# Reshaping an antibody against a UPF0235 protein

The surface our antibody covered ran from an acidic N-terminal stretch, across strands bearing histidine and arginine, to the edge of a helix. It belonged to UPF0235 protein GCM10016234_27270, from Phyllobacteriaceae.

Target: MDTDWLQGGRNGVLVHAQVSPGGSRNMIEAPIARDDNHMRLRIKVRAVAADNAANEAVCGLMAKWVGLPKSSVSIARGHTSRQKVIAIEGEAGALSDRLVSLAAALAAKPFVMR

Starting antibody Fv: VH: QVQLQESGAEVMKPGASVKISCKATGYTSDNDPMEWMKQRPGGGLEYIGEIYPGDGEAYYNEKFKGKATFTADTSSNTAYMQLSSLTSEDSAVYYCARRHGFIRYWGQGTTLTVSS VL: DIELTQSPATLSVTPGDSVSLSCRASQSISLFLHWYQQKSHEPPRLLIKYASTRESGIPSRFSGSGSGTDFTLSINSVETEDFGMYFCGQYYSWPVTFGGGTKLEIK

This is the structural model for those sequences.
Amino acid sequence: MDTDWLQGGRNGVLVHAQVSPGGSRNMIEAPIARDDNHMRLRIKVRAVAADNAANEAVCGLMAKWVGLPKSSVSIARGHTSRQKVIAIEGEAGALSDRLVSLAAALAAKPFVMR
Amino acid sequence: QVQLQESGAEVMKPGASVKISCKATGYTSDNDPMEWMKQRPGGGLEYIGEIYPGDGEAYYNEKFKGKATFTADTSSNTAYMQLSSLTSEDSAVYYCARRHGFIRYWGQGTTLTVSS
Amino acid sequence: DIELTQSPATLSVTPGDSVSLSCRASQSISLFLHWYQQKSHEPPRLLIKYASTRESGIPSRFSGSGSGTDFTLSINSVETEDFGMYFCGQYYSWPVTFGGGTKLEIK
Repeated sequence: MDTDWLQGGRNGVLVHAQVSPGGSRNMIEAPIARDDNHMRLRIKVRAVAADNAANEAVCGLMAKWVGLPKSSVSIARGHTSRQKVIAIEGEAGALSDRLVSLAAALAAKPFVMR
Repeated sequence: QVQLQESGAEVMKPGASVKISCKATGYTSDNDPMEWMKQRPGGGLEYIGEIYPGDGEAYYNEKFKGKATFTADTSSNTAYMQLSSLTSEDSAVYYCARRHGFIRYWGQGTTLTVSS
Repeated sequence: DIELTQSPATLSVTPGDSVSLSCRASQSISLFLHWYQQKSHEPPRLLIKYASTRESGIPSRFSGSGSGTDFTLSINSVETEDFGMYFCGQYYSWPVTFGGGTKLEIK
């Protein structure tokens, strides 16, 4: 399993994401490599391509997926880009292990937020 | 094709400062940092820190705070590391590298020799 | 900081031998262990990422295994071009750290 989308950060972990706004559901799908050969977690959100609304939806979805308060999740880079770096605060080892496990489950089905 | 070209070898006296450059060519992600490493002769690699060229945010391994300073010039796709107050302990090969999850692309290395 | 301890420090072998290099982490780093090769006067080259995934263009005689704290790089039938230094590195927890290296040399 290729985990290029996940790395340690100074106060937790960083997640490389490809975000598609304007979808029918808020969901997380298995990581994919695009034309640049860089792996990114796929995130779709209902919010249109307005910067603040999409970023709020991304952070809420990620927080729900990992099981942490929304305040623990922020956009570290790419605030106006579809390619974002998402910071998740916490103990980096435990977070990394949990995210690898959660991402493995995405191969069977995406995580969808009601 | 991604390439990282570092500036040439330097010979410096103790107490001086030196600035090593790393020019990136080819397509790279806007959100990926430039990493810096030190390797003494016969030794392993030490991580100095990283800079995000887009906004100039830099992060240093505690062991190198006060020794290394990172800057970047986005118009020339060039990152810089300045080493100050040089001693013989700073004699090493210095590498820049690009990271996305892990380090895939390395510069050719810059040899720094500090001698009286 | 996460310490990576490589053993042995030196392996002396004849071309055609098969070898294993060890890297041990001071705490679990899951699968986030990467292997690099470094030949004289050259920068490191990525061989194996995430413990066991071979980088594109790396010969199949190189393989990696392990998870948690114990990791192994294996070279099946060493070739003359394989002599050099081998490092493990982790990007699981900041700061990035590397092992001290294993020198693979001709007997």

All structures and binding effects here were computed, so none is an experimental finding. H: and L: mark the antibody's heavy and light chains, each numbered sequentially; target residues carry no prefix. Each round built on the best design so far, the reference.

## Round 1: tyrosine in place of H:Glu50, histidine in place of L:Phe32

H:Glu50 formed a salt bridge with Arg10, while L:Phe32 lay against Leu6, Ser96 and Val100. Relative to the reference, the substitutions sharply lowered predicted affinity. No reliable pose emerged, so we could blame neither individually.

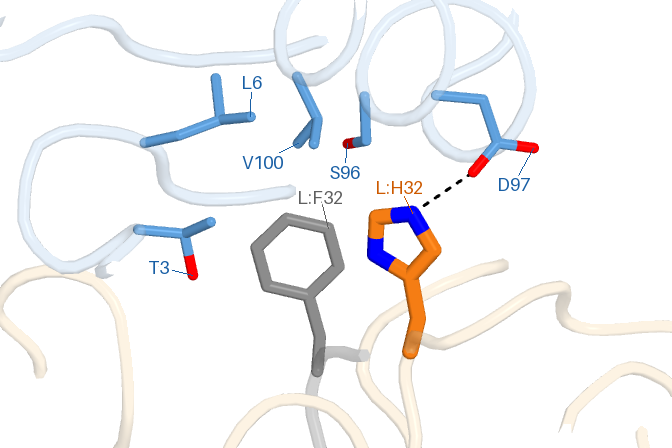
Histidine (orange) in place of L:Phe32 (gray), with target residues including Leu6, Ser96 and Val100 in blue. Throughout, dashed lines are the polar contacts of just the one model drawn; only those that persist from model to model count as bonds in the text.

## Round 2: serine in place of L:Tyr91

L:Tyr91 shared a backbone hydrogen bond with Gly8. The predicted effect of serine was that binding got weaker. That bond survived and H:His100 gained one to His38, so the contacts left the loss unexplained.

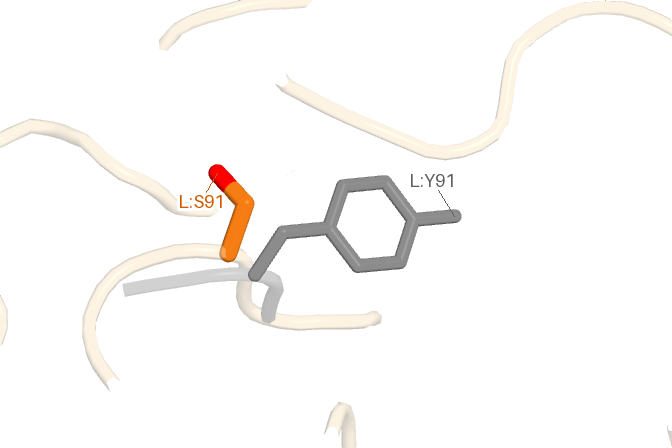
Serine in place of L:Tyr91.

## Round 3: threonine in place of H:Phe102

In the third heavy-chain binding loop, CDR-H3, H:Phe102 rested on Asp4. With threonine, the modelled interface became stronger, giving us a new reference. Both side chain and backbone hydrogen-bonded to Asp4, while L:Tyr50 switched its bond from Asp4's backbone to Leu6's. A hydroxyl probably suited the carboxylate better than a nonpolar ring did.

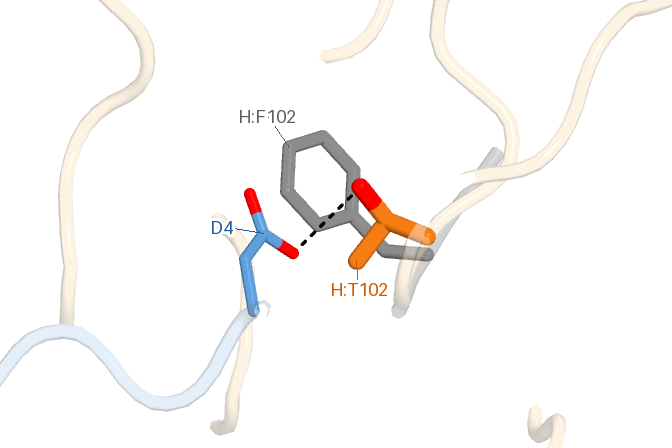
Threonine in place of H:Phe102, with Asp4.

## Round 4: glutamate in place of H:Tyr59, isoleucine in place of L:Leu31

H:Tyr59 leaned on Arg10 and hydrogen-bonded to Arg77; L:Leu31 grazed Thr3. Predicted binding strength seemed lower than the reference's. Isoleucine found no steady contact, and the new glutamate formed a salt bridge with Arg10 as H:Glu50 lost its own. The added charge may simply have competed for an occupied partner.

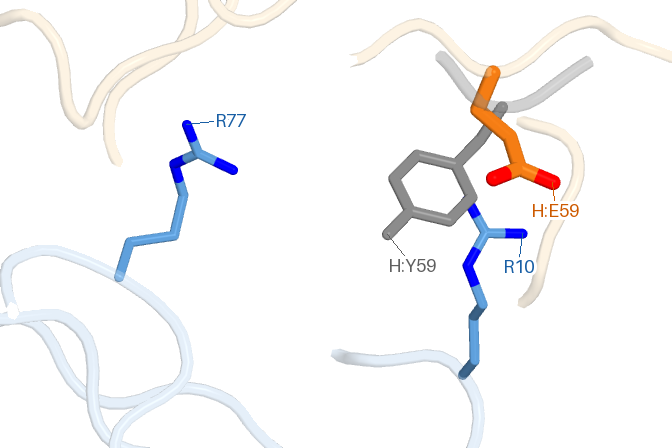
Glutamate in place of H:Tyr59, with Arg10 and Arg77.

## Round 5: arginine in place of L:Ser30

In CDR-L1, L:Ser30 hydrogen-bonded to Asp97 on the helix. What followed its substitution was a large predicted impairment. There was no trustworthy pose to inspect, but arginine may have been too long here, despite its complementary charge.

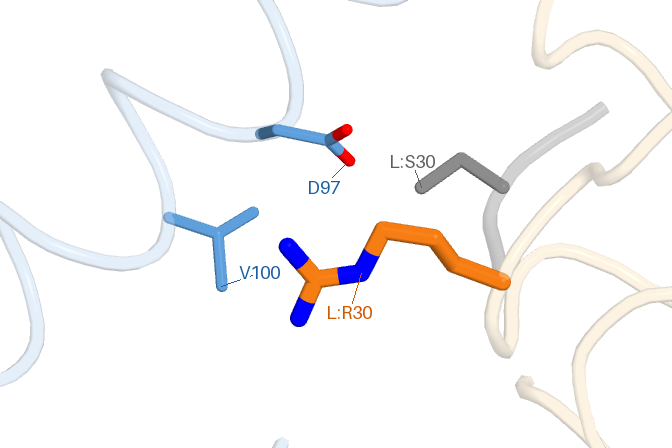
Arginine in place of L:Ser30, with Asp97 and Val100.

## Round 6: serine in place of L:Tyr91

In the reference carrying H:Thr102, L:Tyr91 only brushed Gly8. Against that baseline, serine raised predicted affinity and was kept. The backbone bond to Gly8 returned. Perhaps serine now had a bond to restore, whereas in round 2 tyrosine already made it. The same substitution had opposite effects in two backgrounds.

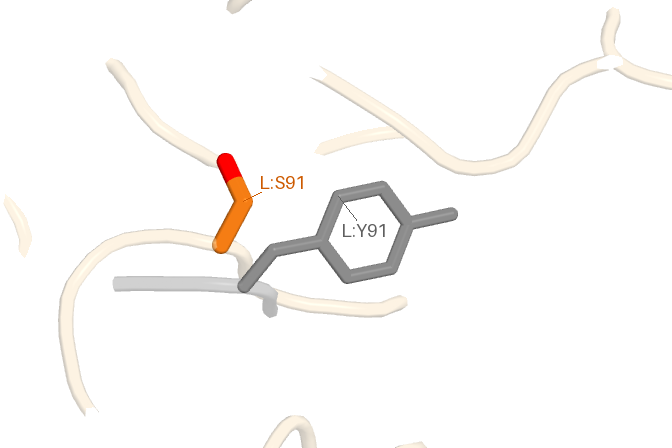
Serine in place of L:Tyr91.

## Round 7: asparagine in place of L:Ser93

L:Ser93, in CDR-L3, had no consistent target partner. The expected effect of asparagine was that binding got neither stronger nor weaker, and the reference stood. The new side chain just reached Ala92, probably too lightly to matter.

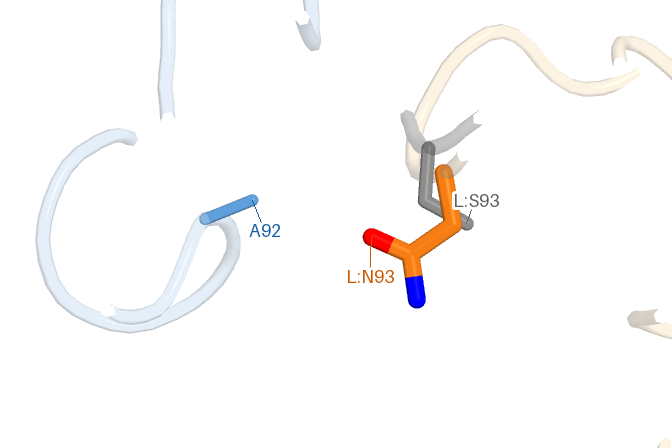
Asparagine in place of L:Ser93, with Ala92.

## Round 8: leucine in place of H:Tyr105, glycine in place of L:Ser91

H:Tyr105 skimmed His38, and L:Ser91 held the backbone bond to Gly8. Under these substitutions, the modelled interface became much weaker. Glycine kept the bond, but leucine had no lasting contact. Despite gains elsewhere, H:Tyr27 lost its contact with His38 and H:Tyr59 its bond to Arg77. The missing ring or a looser loop could have been responsible.

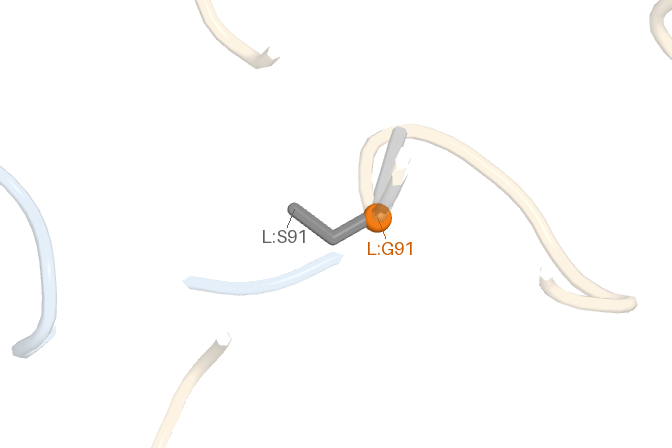
Glycine in place of L:Ser91.

## Round 9: aspartate in place of H:Tyr52

H:Tyr52, in CDR-H2, lay against Arg77. The variant's predicted binding seemed level with the reference, which stayed. Aspartate hardly reached Arg77, which gained contacts with H:Asn31 and H:Pro33 but lost salt bridges to H:Asp55 and H:Glu57. Gains and losses may have cancelled.

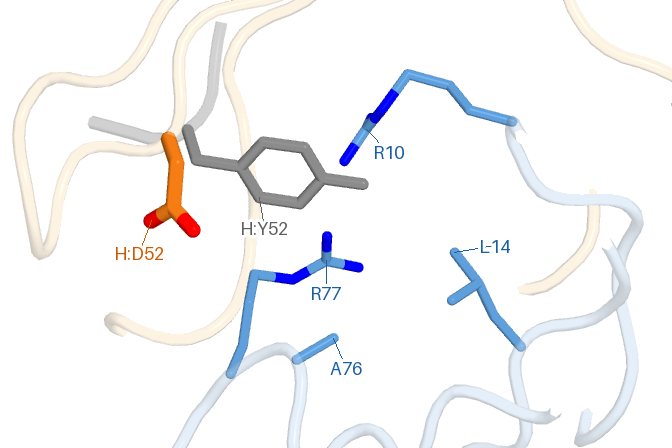
Aspartate in place of H:Tyr52, with Arg10, Leu14, Ala76 and Arg77.

## Round 10: aspartate in place of H:Tyr52, isoleucine in place of L:Tyr92

H:Tyr52 met Arg77, while L:Tyr92 rested on Gly93 and hydrogen-bonded to its backbone. What followed was a predicted enhancement, and both substitutions entered the reference. Isoleucine settled against Ala92, aspartate grazed Ala76 and Arg77, and H:Tyr105 engaged His38. Because aspartate alone had been neutral, the gain probably involved isoleucine's nonpolar fit against alanine, possibly with aspartate's help.

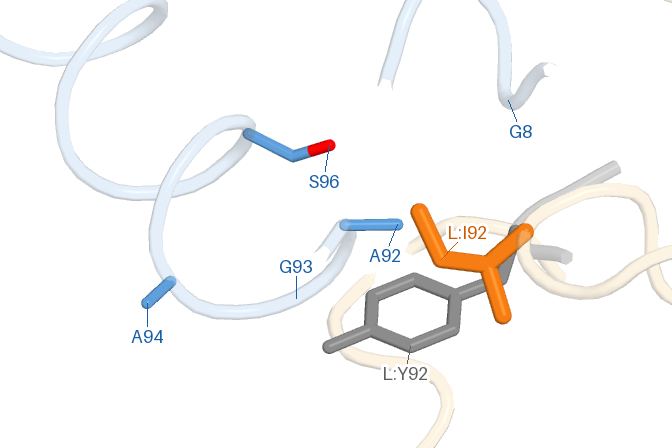
Isoleucine in place of L:Tyr92, with Ala92, Gly93 and Ser96.

## Round 11: glutamate in place of H:Ser29, arginine in place of H:Gly101

H:Ser29 lightly touched Arg40, and H:Gly101's backbone hydrogen-bonded to Gln7. Compared with the reference, the pair greatly lowered predicted affinity. Glutamate remained peripheral. Arginine bridged to Asp4 and bonded to His16 and Met39's backbone, but approached the positive Arg40. The pose shifted, and H:His100 lost its hold on Asp4, His16 and Met39, suggesting that arginine had displaced a valuable neighbour.

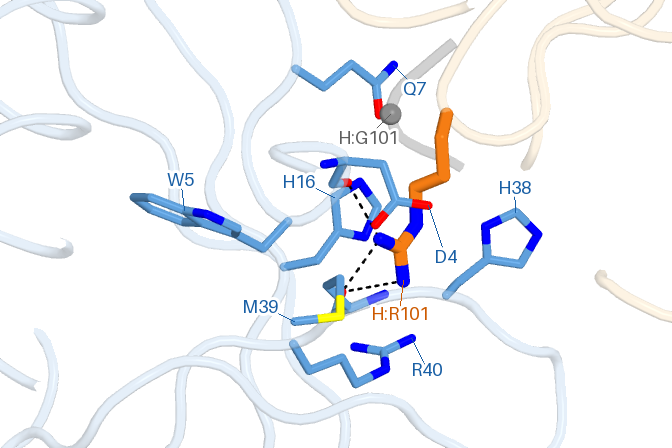
Arginine in place of H:Gly101, with Asp4, Gln7, His16, His38, Met39 and Arg40.

## Round 12: glycine in place of L:Tyr50

In CDR-L2, L:Tyr50 covered Thr3 and Asp4 and hydrogen-bonded to Leu6's backbone. With glycine, the modelled interface was about as strong, so the reference held. Glycine only brushed Met1 and Thr3, but L:Leu31 and L:Phe32 picked up contact with Thr3, perhaps compensating.

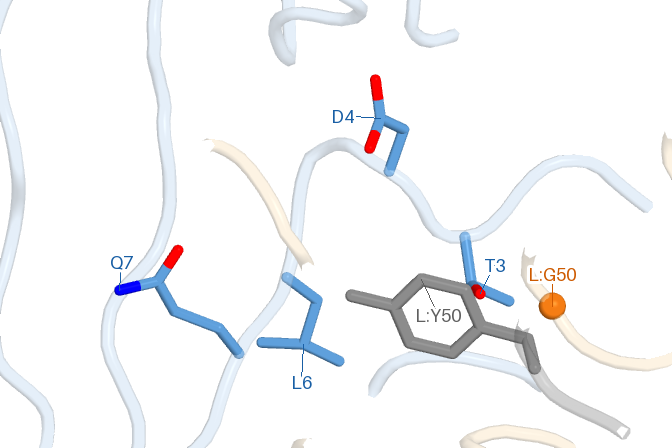
Glycine in place of L:Tyr50, with Thr3, Asp4, Leu6 and Gln7.

## Round 13: methionine in place of H:His100

H:His100 sat among Asp4, His16, His38 and Arg40, hydrogen-bonding to Met39's backbone. Predicted binding with methionine seemed far below the reference's. Only its His38 contact remained, while H:Gly101 lost its bond to Gln7 and H:Tyr105 let go of His38. The polar ring apparently organized the loop as a flexible chain could not.

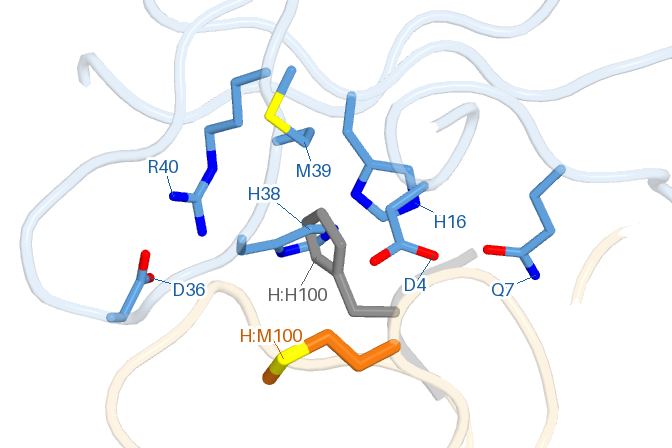
Methionine in place of H:His100, with Asp4, His16, His38, Met39 and Arg40.

## Round 14: serine in place of H:His100, methionine in place of L:Phe32

H:His100 occupied that same site, and L:Phe32 pressed against Leu6, Gln7 and Ser96. What followed was a severe predicted impairment. Serine bonded only to His38, methionine lost Ser96, and the same H:Gly101 and H:Tyr105 contacts disappeared. That echo of round 13 implicated the missing histidine, without clearing methionine.

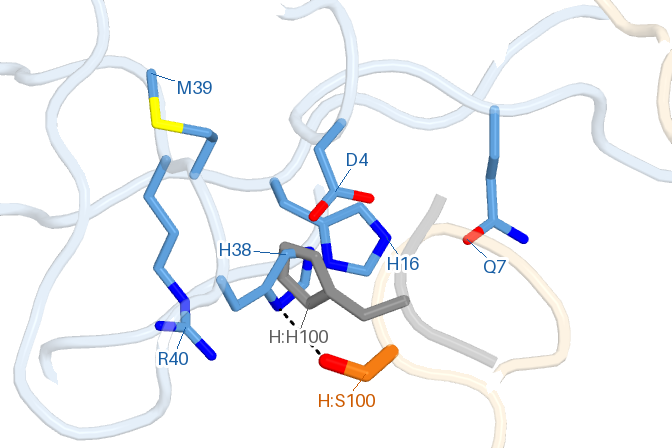
Serine in place of H:His100, with Asp4, His16, His38, Met39 and Arg40.

## Round 15: tyrosine in place of L:Phe32, leucine in place of L:Ser56

L:Phe32 contacted Leu6, Gln7 and Ser96, while L:Ser56 skimmed Asn37. The predicted effect of the pair was that binding got weaker. Leucine stayed marginal; tyrosine hydrogen-bonded to Ser96 but left Leu6, and L:Ser91 lost its bond to Gly8. The hydroxyl may have pulled the ring out of position, though it was never tested alone.

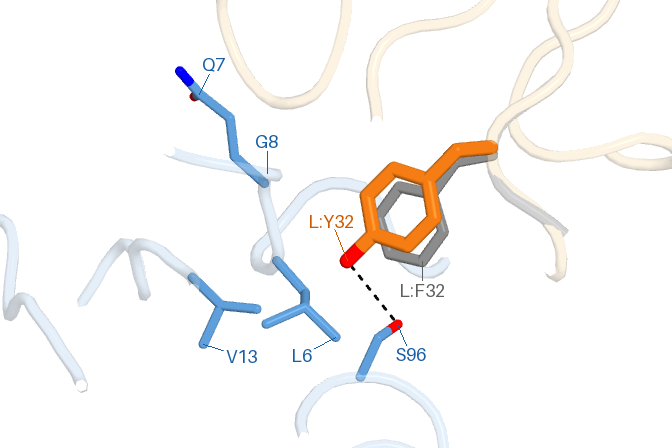
Tyrosine in place of L:Phe32, with Leu6, Gln7, Gly8 and Ser96.

## The substitutions carried forward

The best design came from round 10 and combined H:Asp52, H:Thr102, L:Ser91 and L:Ile92. It was predicted to bind far better than the start, with a confidently modelled interface.

Its sequence: VH: QVQLQESGAEVMKPGASVKISCKATGYTSDNDPMEWMKQRPGGGLEYIGEIDPGDGEAYYNEKFKGKATFTADTSSNTAYMQLSSLTSEDSAVYYCARRHGTIRYWGQGTTLTVSS VL: DIELTQSPATLSVTPGDSVSLSCRASQSISLFLHWYQQKSHEPPRLLIKYASTRESGIPSRFSGSGSGTDFTLSINSVETEDFGMYFCGQSISWPVTFGGGTKLEIK

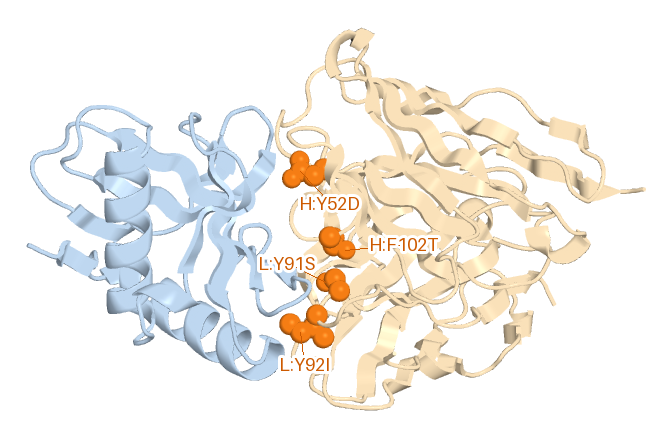
The final complex, with the target pale blue, the antibody pale orange and the substituted side chains as orange spheres.

So what did this target want? The predictions favored histidine at H:100, set among Asp4, His16, His38 and Arg40, followed by glycine and a small, polar threonine, although threonine's bonds to Asp4 were not evident in the final model. In that background they favored serine at L:91 and, alongside H:Asp52, a branched nonpolar residue at L:92.

Around these, the favored design kept L:Phe32 against Leu6, H:Tyr105 against His38 and little L:Ser30 beside Asp97. Its salt bridges paired H:Glu50 with Arg10, and L:Lys49 and H:Arg104 with the acidic N-terminus. The predictions argued against replacing H:His100 or putting arginine at L:30 and, less certainly because the substitutions came in pairs, against crowding H:101, altering L:Phe32 or offering Arg10 a second acid.